The surface this nanobody covers on an acyl carrier protein from Nocardia is made of helices and adjoining loops, with exposed hydrophobic side chains lying beside polar and charged ones.

The target sequence: MTTKDFLLEYIAHAWLDGNGDGLSSDTPLLDLNIISSAEVFDLVHSIQAEFGIVVPFQEIKPDNFRSVDVIADLIDRLEKQ

The starting nanobody: AVQLQASGGGFVQPGGSLRLSCAASGFTSDDYIMGWFRQAPGKEREFVSYIVMRSGRAYYEDSVKGRFTISRDNSKNTVYLQMNSLRAEDTATYYCAALDFSVRTSNSEIYWGQGTQVTVSS

All structures and outcomes here are computed predictions, not laboratory measurements. Numbering runs sequentially along each chain, without an antibody scheme. Every mutation is in the binder, and each mutant is compared with the parent, the best design so far.

Problem: What does R57N in CDR2 do?

Solution: Predicted affinity is about the same, and the parent stays. Binder Arg57 forms a salt bridge with target Asp42 and rests against target His45. Asparagine keeps only the histidine contact, suggesting that the charge pair contributes little.

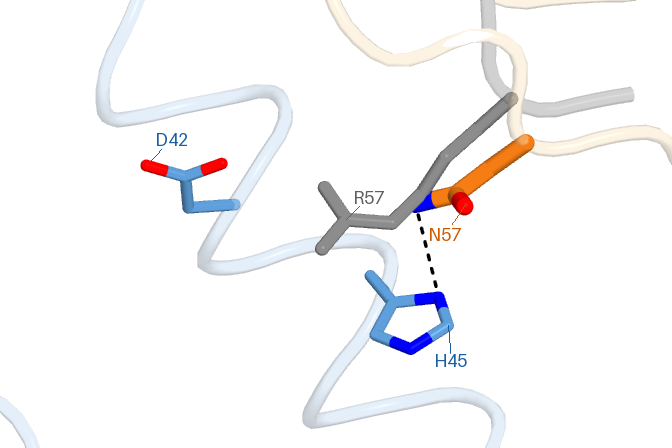
R57N beside target Asp42 and His45, with the old side chain gray, the new one orange and target residues blue. Each close-up shows one of several predicted models, with close polar atoms joined by dashes; some don't hold up in repeat predictions, and the text doesn't count them.

Problem: How do M34I, Y59N and R104P, one in each CDR, fare together?

Solution: The modelled interaction gets weaker, with no reliable placement of the mutant. Binder Met34 and Arg104 only graze the target, whereas Tyr59 hydrogen-bonds to target His45 and lies against target Gln48. Losing that ring is a plausible cause, though it is not isolated.

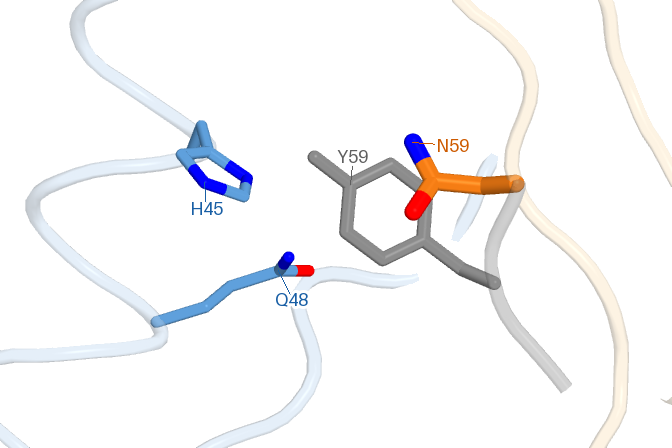
Y59N near target His45 and Gln48.

Problem: What follows from Y50S in CDR2?

Solution: This mutant is predicted to bind more weakly, and its pose is uncertain. Binder Tyr50 contacts target Phe57 and Ile60 and hydrogen-bonds to the backbone of target Val55. Serine alone probably leaves that hydrophobic patch poorly covered.

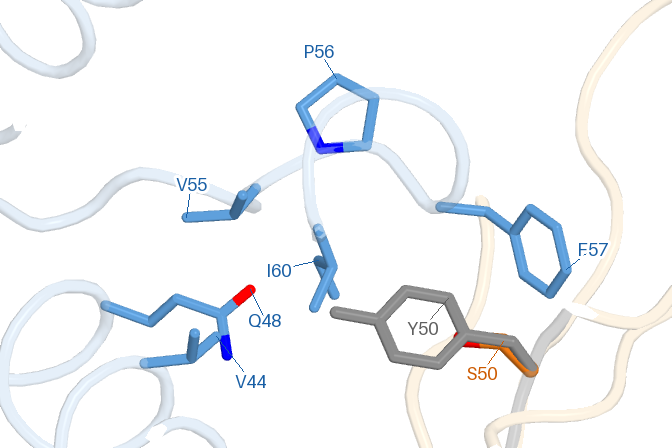
Y50S laid onto the parent's pose, near target Val55, Phe57 and Ile60.

Problem: How does F101L in CDR3 compare?

Solution: It is expected to reduce affinity greatly, and no dependable pose emerges. Binder Phe101 nestles among target Ser37, Val40, Phe41, Ile60, Lys61 and Pro62. Leucine is also hydrophobic, but presumably cannot fill this pocket as the flat ring does.

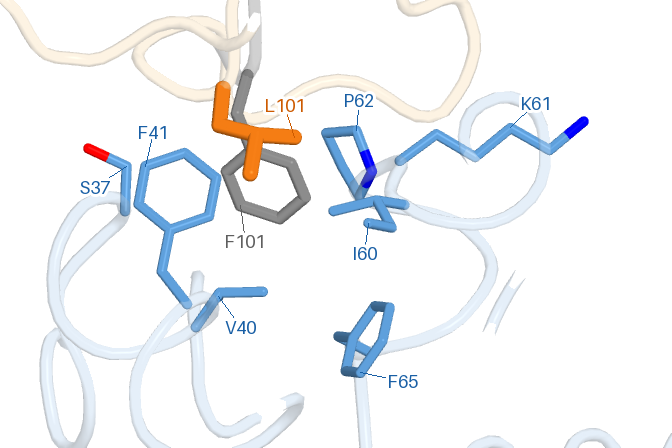
F101L among target Ser37, Val40, Phe41, Ile60 and Pro62.

Problem: What if G35Y in CDR1, R57N in CDR2 and S106M in CDR3 come together?

Solution: The modelled interaction gets much weaker, leaving the new contacts uncertain. In the parent, Gly35 just reaches target Phe57, and Ser106 skims target Asp63 and Arg66. Since R57N alone is neutral, added bulk at the other positions may be responsible.

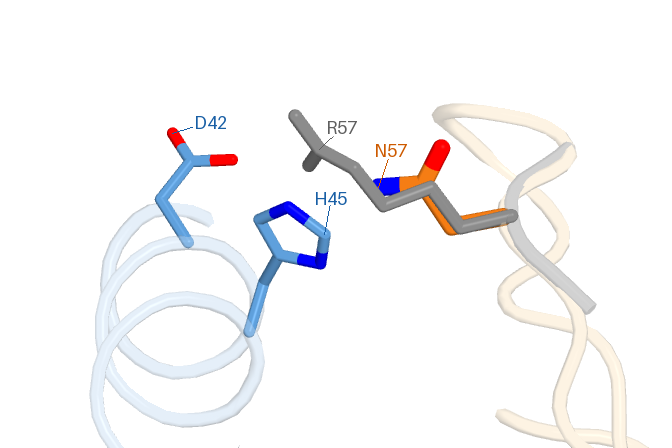
R57N laid onto the parent's pose, with target Asp42 and His45.

Problem: What is the effect of I110Q in CDR3?

Solution: Weaker binding is predicted, without a settled pose. Binder Ile110 lies against target Phe57 and Gln58, and a polar amide is probably a poorer partner for the aromatic ring.

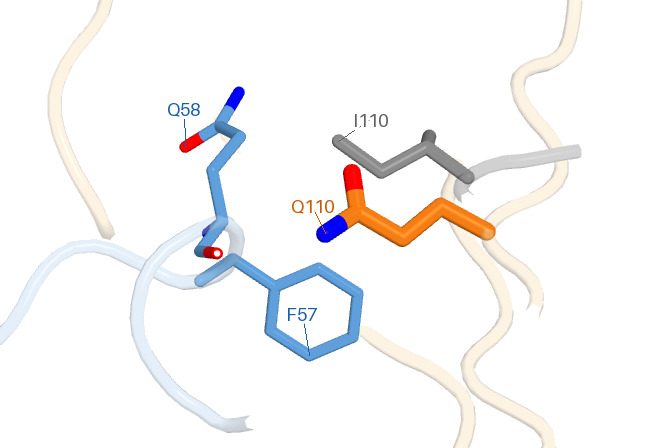
I110Q beside target Phe57 and Gln58.

Problem: Y32F removes a hydroxyl from CDR1. What happens?

Solution: Expected affinity hardly moves, so the starting design remains the parent. Either ring only brushes target Phe41. A backbone hydrogen bond appears between binder Ser106 and target Asp63, without evident benefit.

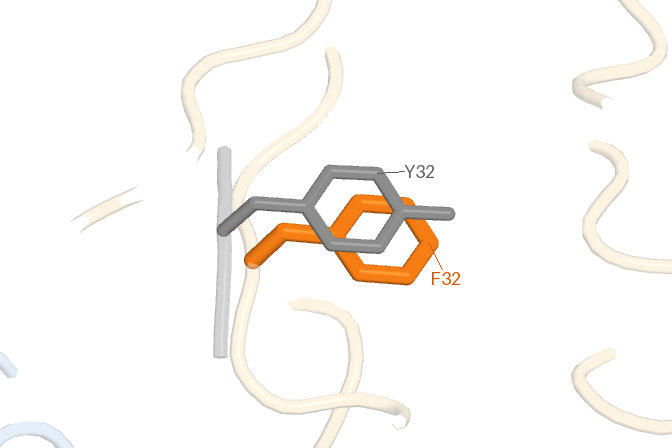
Y32F, with no target residue close enough to draw.

Problem: What comes of combining G35Y in CDR1, Y50S in CDR2 and D100S in CDR3?

Solution: The modelled interaction gets much stronger, and this mutant becomes the parent. Binder Tyr35 now presses on target Phe57, which glycine hardly reaches. Binder Ser50 gives up the old tyrosine's contacts and hydrogen-bonds to target His45. Binder Ser100 grazes target Phe41, where aspartate has no steady contact.

The neighbors adjust too. Binder Ile33 and Ala97 leave target Phe57, the former meeting target His45. Target Asp42 loses its salt bridge but gains contact with binder Val52 and a hydrogen bond from binder Ser55.

Y50S alone and G35Y in other company both fare poorly, so perhaps removing one tyrosine makes room for the other to cover target Phe57. No mutant separates this pairing from D100S.

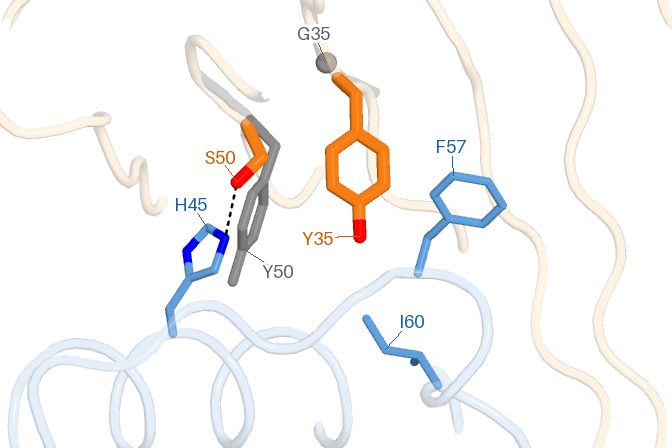
Y50S and G35Y, with the old binder laid onto the new pose, near target His45, Phe57 and Ile60.

Problem: How does this parent respond to A58D in CDR2?

Solution: Predicted binding is essentially unchanged, and the mutation is not kept. Both side chains only skim target His45, so the charge probably sits outside the close-packed interface.

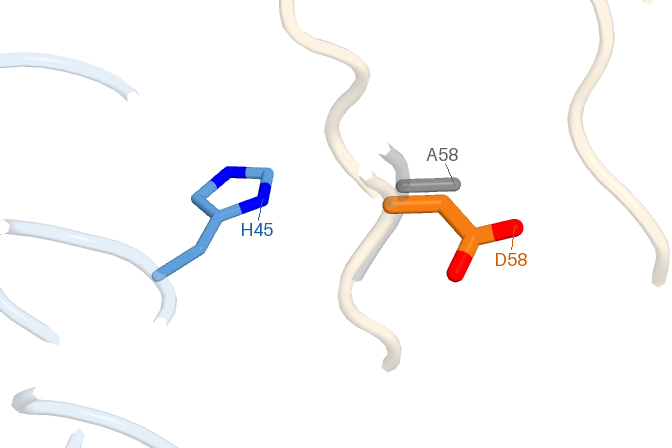
A58D near target His45.

Problem: And S106Y in CDR3?

Solution: The modelled interaction holds level, and serine stays. Tyrosine trades a hydrogen bond to target Arg66 for packing against that residue and target Pro62, while the backbone of binder Val103 bonds to target Ser37. Gains and losses seem to cancel.

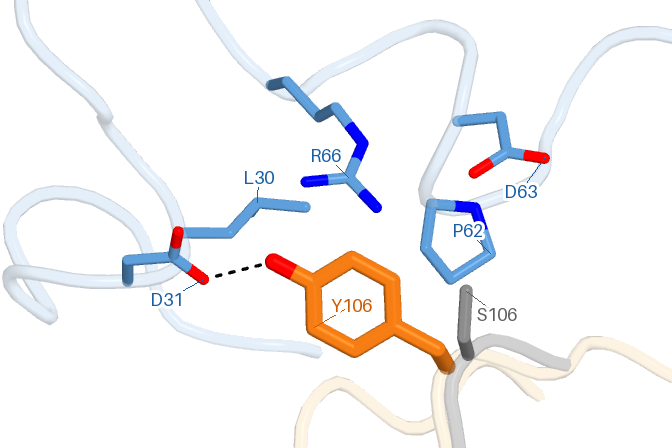
S106Y with target Pro62, Asp63 and Arg66.

Problem: What does L99F do in CDR3?

Solution: The mutant is predicted to bind far more weakly. Phenylalanine keeps leucine's contacts with target Phe41 and Ile60 and adds target Phe57. However, binder Ile33 loses target His45, and binder Val52 loses target Phe41 and Asp42. The larger ring may wedge these neighbors away, outweighing a new hydrogen bond from binder Tyr59 to target Asp42.

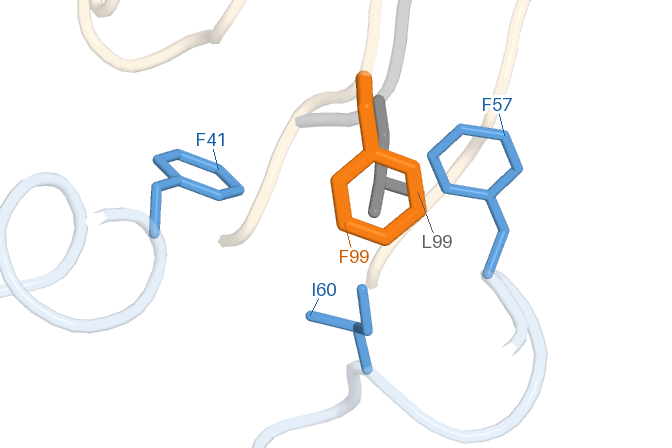
L99F among target Phe41, Phe57 and Ile60.

Problem: How does CDR2 take V52T, R57V and A58N together?

Solution: Computed affinity is similar, and the parent stands. Binder Thr52 keeps valine's packing and adds a hydrogen bond to target Asp42. Binder Val57 retains target His45 but drops arginine's hydrogen bonds to target Tyr10, Asp42 and Ser46. Binder Asn58 remains peripheral, and binder Phe101 loses its backbone bond to target Ser37. The new bond may offset these losses, or they may cost little.

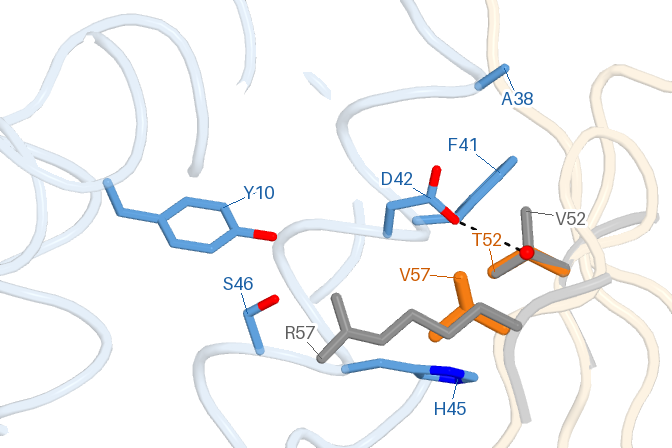
R57V and V52T near target Tyr10, Phe41, Asp42, His45 and Ser46.

Problem: What results from D31Y in CDR1?

Solution: A large drop in affinity is expected. Aspartate lightly touches target Ala38 and Phe41, while tyrosine settles against that alanine. Elsewhere, binder Arg57 loses packing with target Ser46, and binder Phe101 with target Phe65. Bulk at this edge may tilt the binder, though the contacts explain the size of the drop poorly.

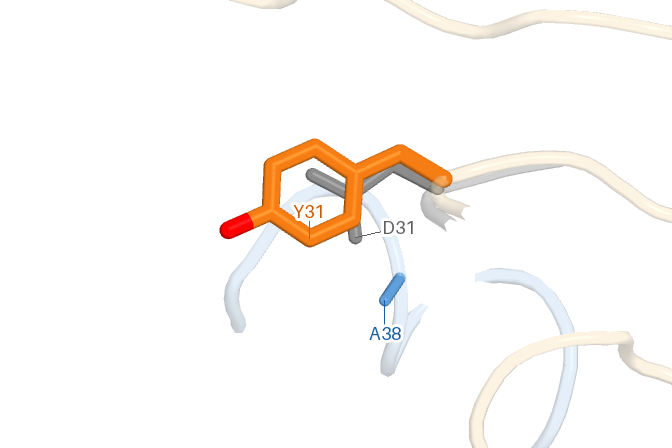
D31Y beside target Ala38.

Problem: What about F101T in CDR3?

Solution: The modelled interaction gets far weaker, and the mutant cannot be placed reliably. In this parent, the Phe101 ring also reaches target Leu30 and Phe65. Threonine, like leucine, probably leaves the pocket underfilled.

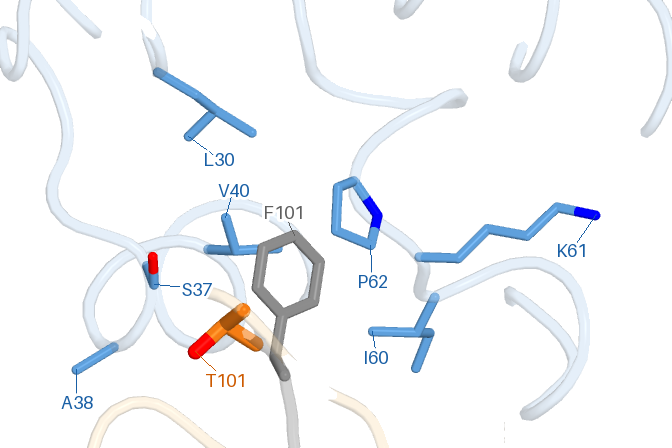
F101T among target Leu30, Ser37, Val40, Ile60 and Pro62.

Problem: How does V52Q in CDR2 fare?

Solution: It is expected to reduce affinity sharply. Glutamine keeps target Phe41 but trades target Asp42 for Ala38, which binder Arg54 no longer contacts. Target Asp42 loses its bond to binder Ser55 and pairs with binder Arg57 and Tyr59 instead. Since threonine is tolerated here in combination, length seems a likelier fault than polarity.

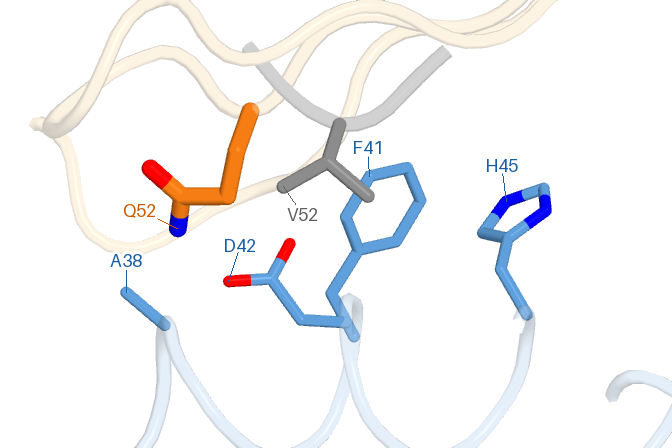
V52Q with target Ala38, Phe41, Asp42 and His45.

Problem: Suppose Y35G in CDR1 joins T105L and S106I in CDR3. What then?

Solution: Much weaker binding is predicted, with no trustworthy pose. The binder loses the Tyr35 ring that meets target Phe57 and the Ser106 hydroxyl that bonds to target Arg66, while its Thr105 has no steady contact to lose. Having tyrosine at neither position 35 nor 50 recalls Y50S alone, but the CDR3 mutations may share the blame.

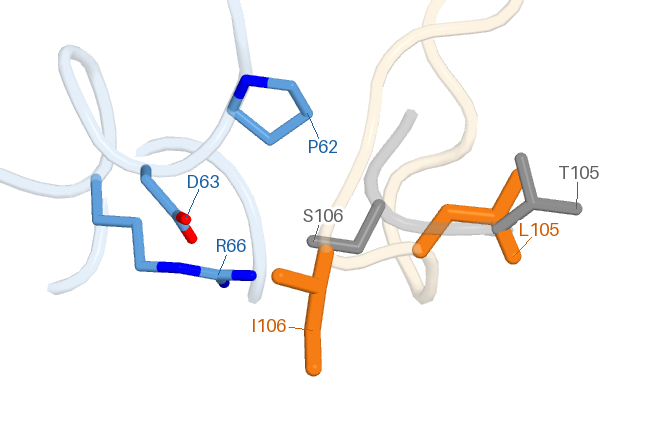
S106I and T105L near target Pro62, Asp63 and Arg66.

Problem: What do Y32Q and Y35F in CDR1 do alongside F101W in CDR3?

Solution: Together they are expected to reduce affinity greatly. Binder Gln32 loses a marginal contact, and Phe35 keeps target Phe57 while adding target Phe41. Binder Trp101 loses target Leu30, Phe41 and Phe65 and the backbone bond to target Ser37. Binder Ile33 and Val52 also shed contacts, although new ones form elsewhere. Tryptophan may be too large for the pocket, but its effect is not isolated.

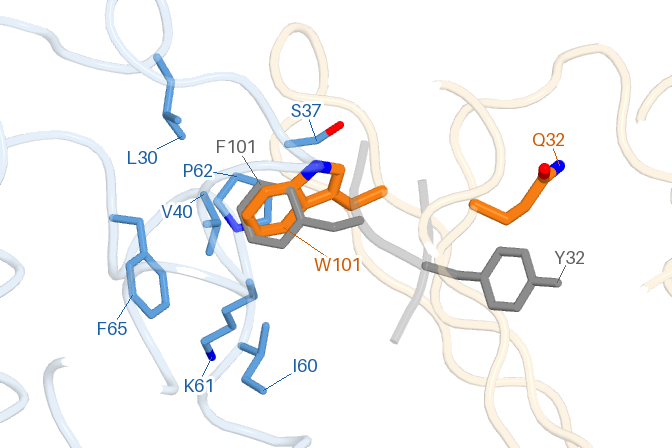
F101W and Y32Q, with target Leu30, Ser37, Val40, Ile60 and Phe65.

Problem: What does R57N in CDR2 do in the present parent?

Solution: The mutant is predicted to bind more tightly and becomes the parent. Arginine's hydrogen bonds to target Tyr10, His45, Ser46 and the Asp42 backbone give way to a bond from asparagine to target Asp42. The contacts alone do not explain the gain, though a short side chain may cost less to hold still. The same mutation is neutral in the starting design, so its value depends on its surroundings.

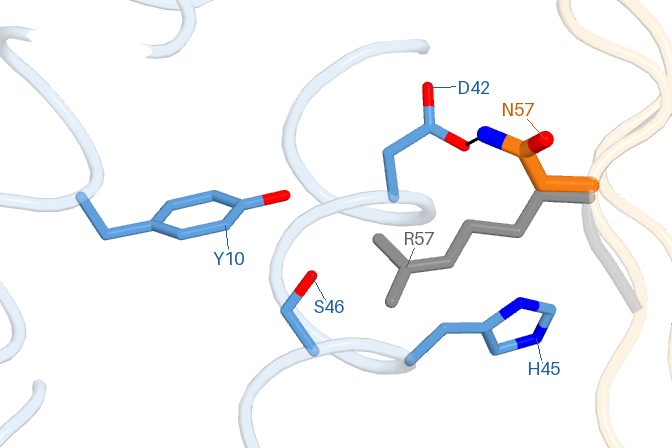
R57N near target Tyr10, Asp42, His45 and Ser46.

The best design overall carries G35Y, Y50S, R57N and D100S, and is predicted to bind far more tightly than the start.

Its sequence: AVQLQASGGGFVQPGGSLRLSCAASGFTSDDYIMYWFRQAPGKEREFVSSIVMRSGNAYYEDSVKGRFTISRDNSKNTVYLQMNSLRAEDTATYYCAALSFSVRTSNSEIYWGQGTQVTVSS

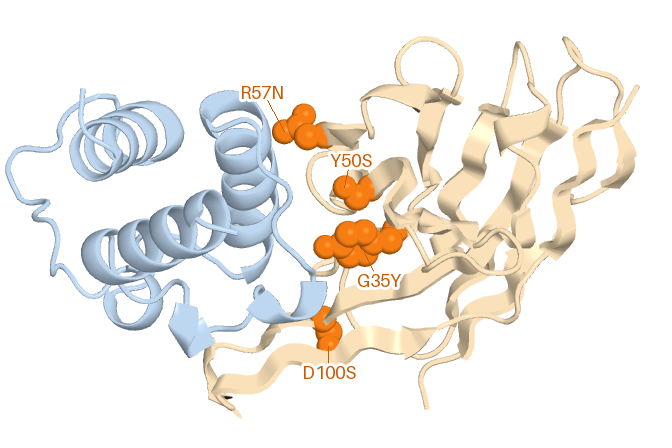
The final complex, with the target pale blue, the binder pale orange and side chains that differ from the start as orange spheres.

What does this target want from a binder? The predictions favor phenylalanine at binder position 101, in the pocket lined by target Leu30, Val40, Phe41, Ile60, Pro62 and Phe65. They favor surrounding target Phe57 with binder Tyr35, Phe37, Ile110 and Trp112, with that tyrosine accompanied by serines at 50 and 100. Against target Phe41, they prefer the modest bulk of binder Leu99 and Val52, while the binder's short polar Ser50, Ser55 and Asn57 supply hydrogen bonds to target His45 and Asp42.

They disfavor resizing binder Phe101, enlarging binder positions 31, 52 or 99, putting glutamine at 110, or having tyrosine at neither 35 nor 50. In these models, an added contact is a poor bargain when it displaces the neighbors.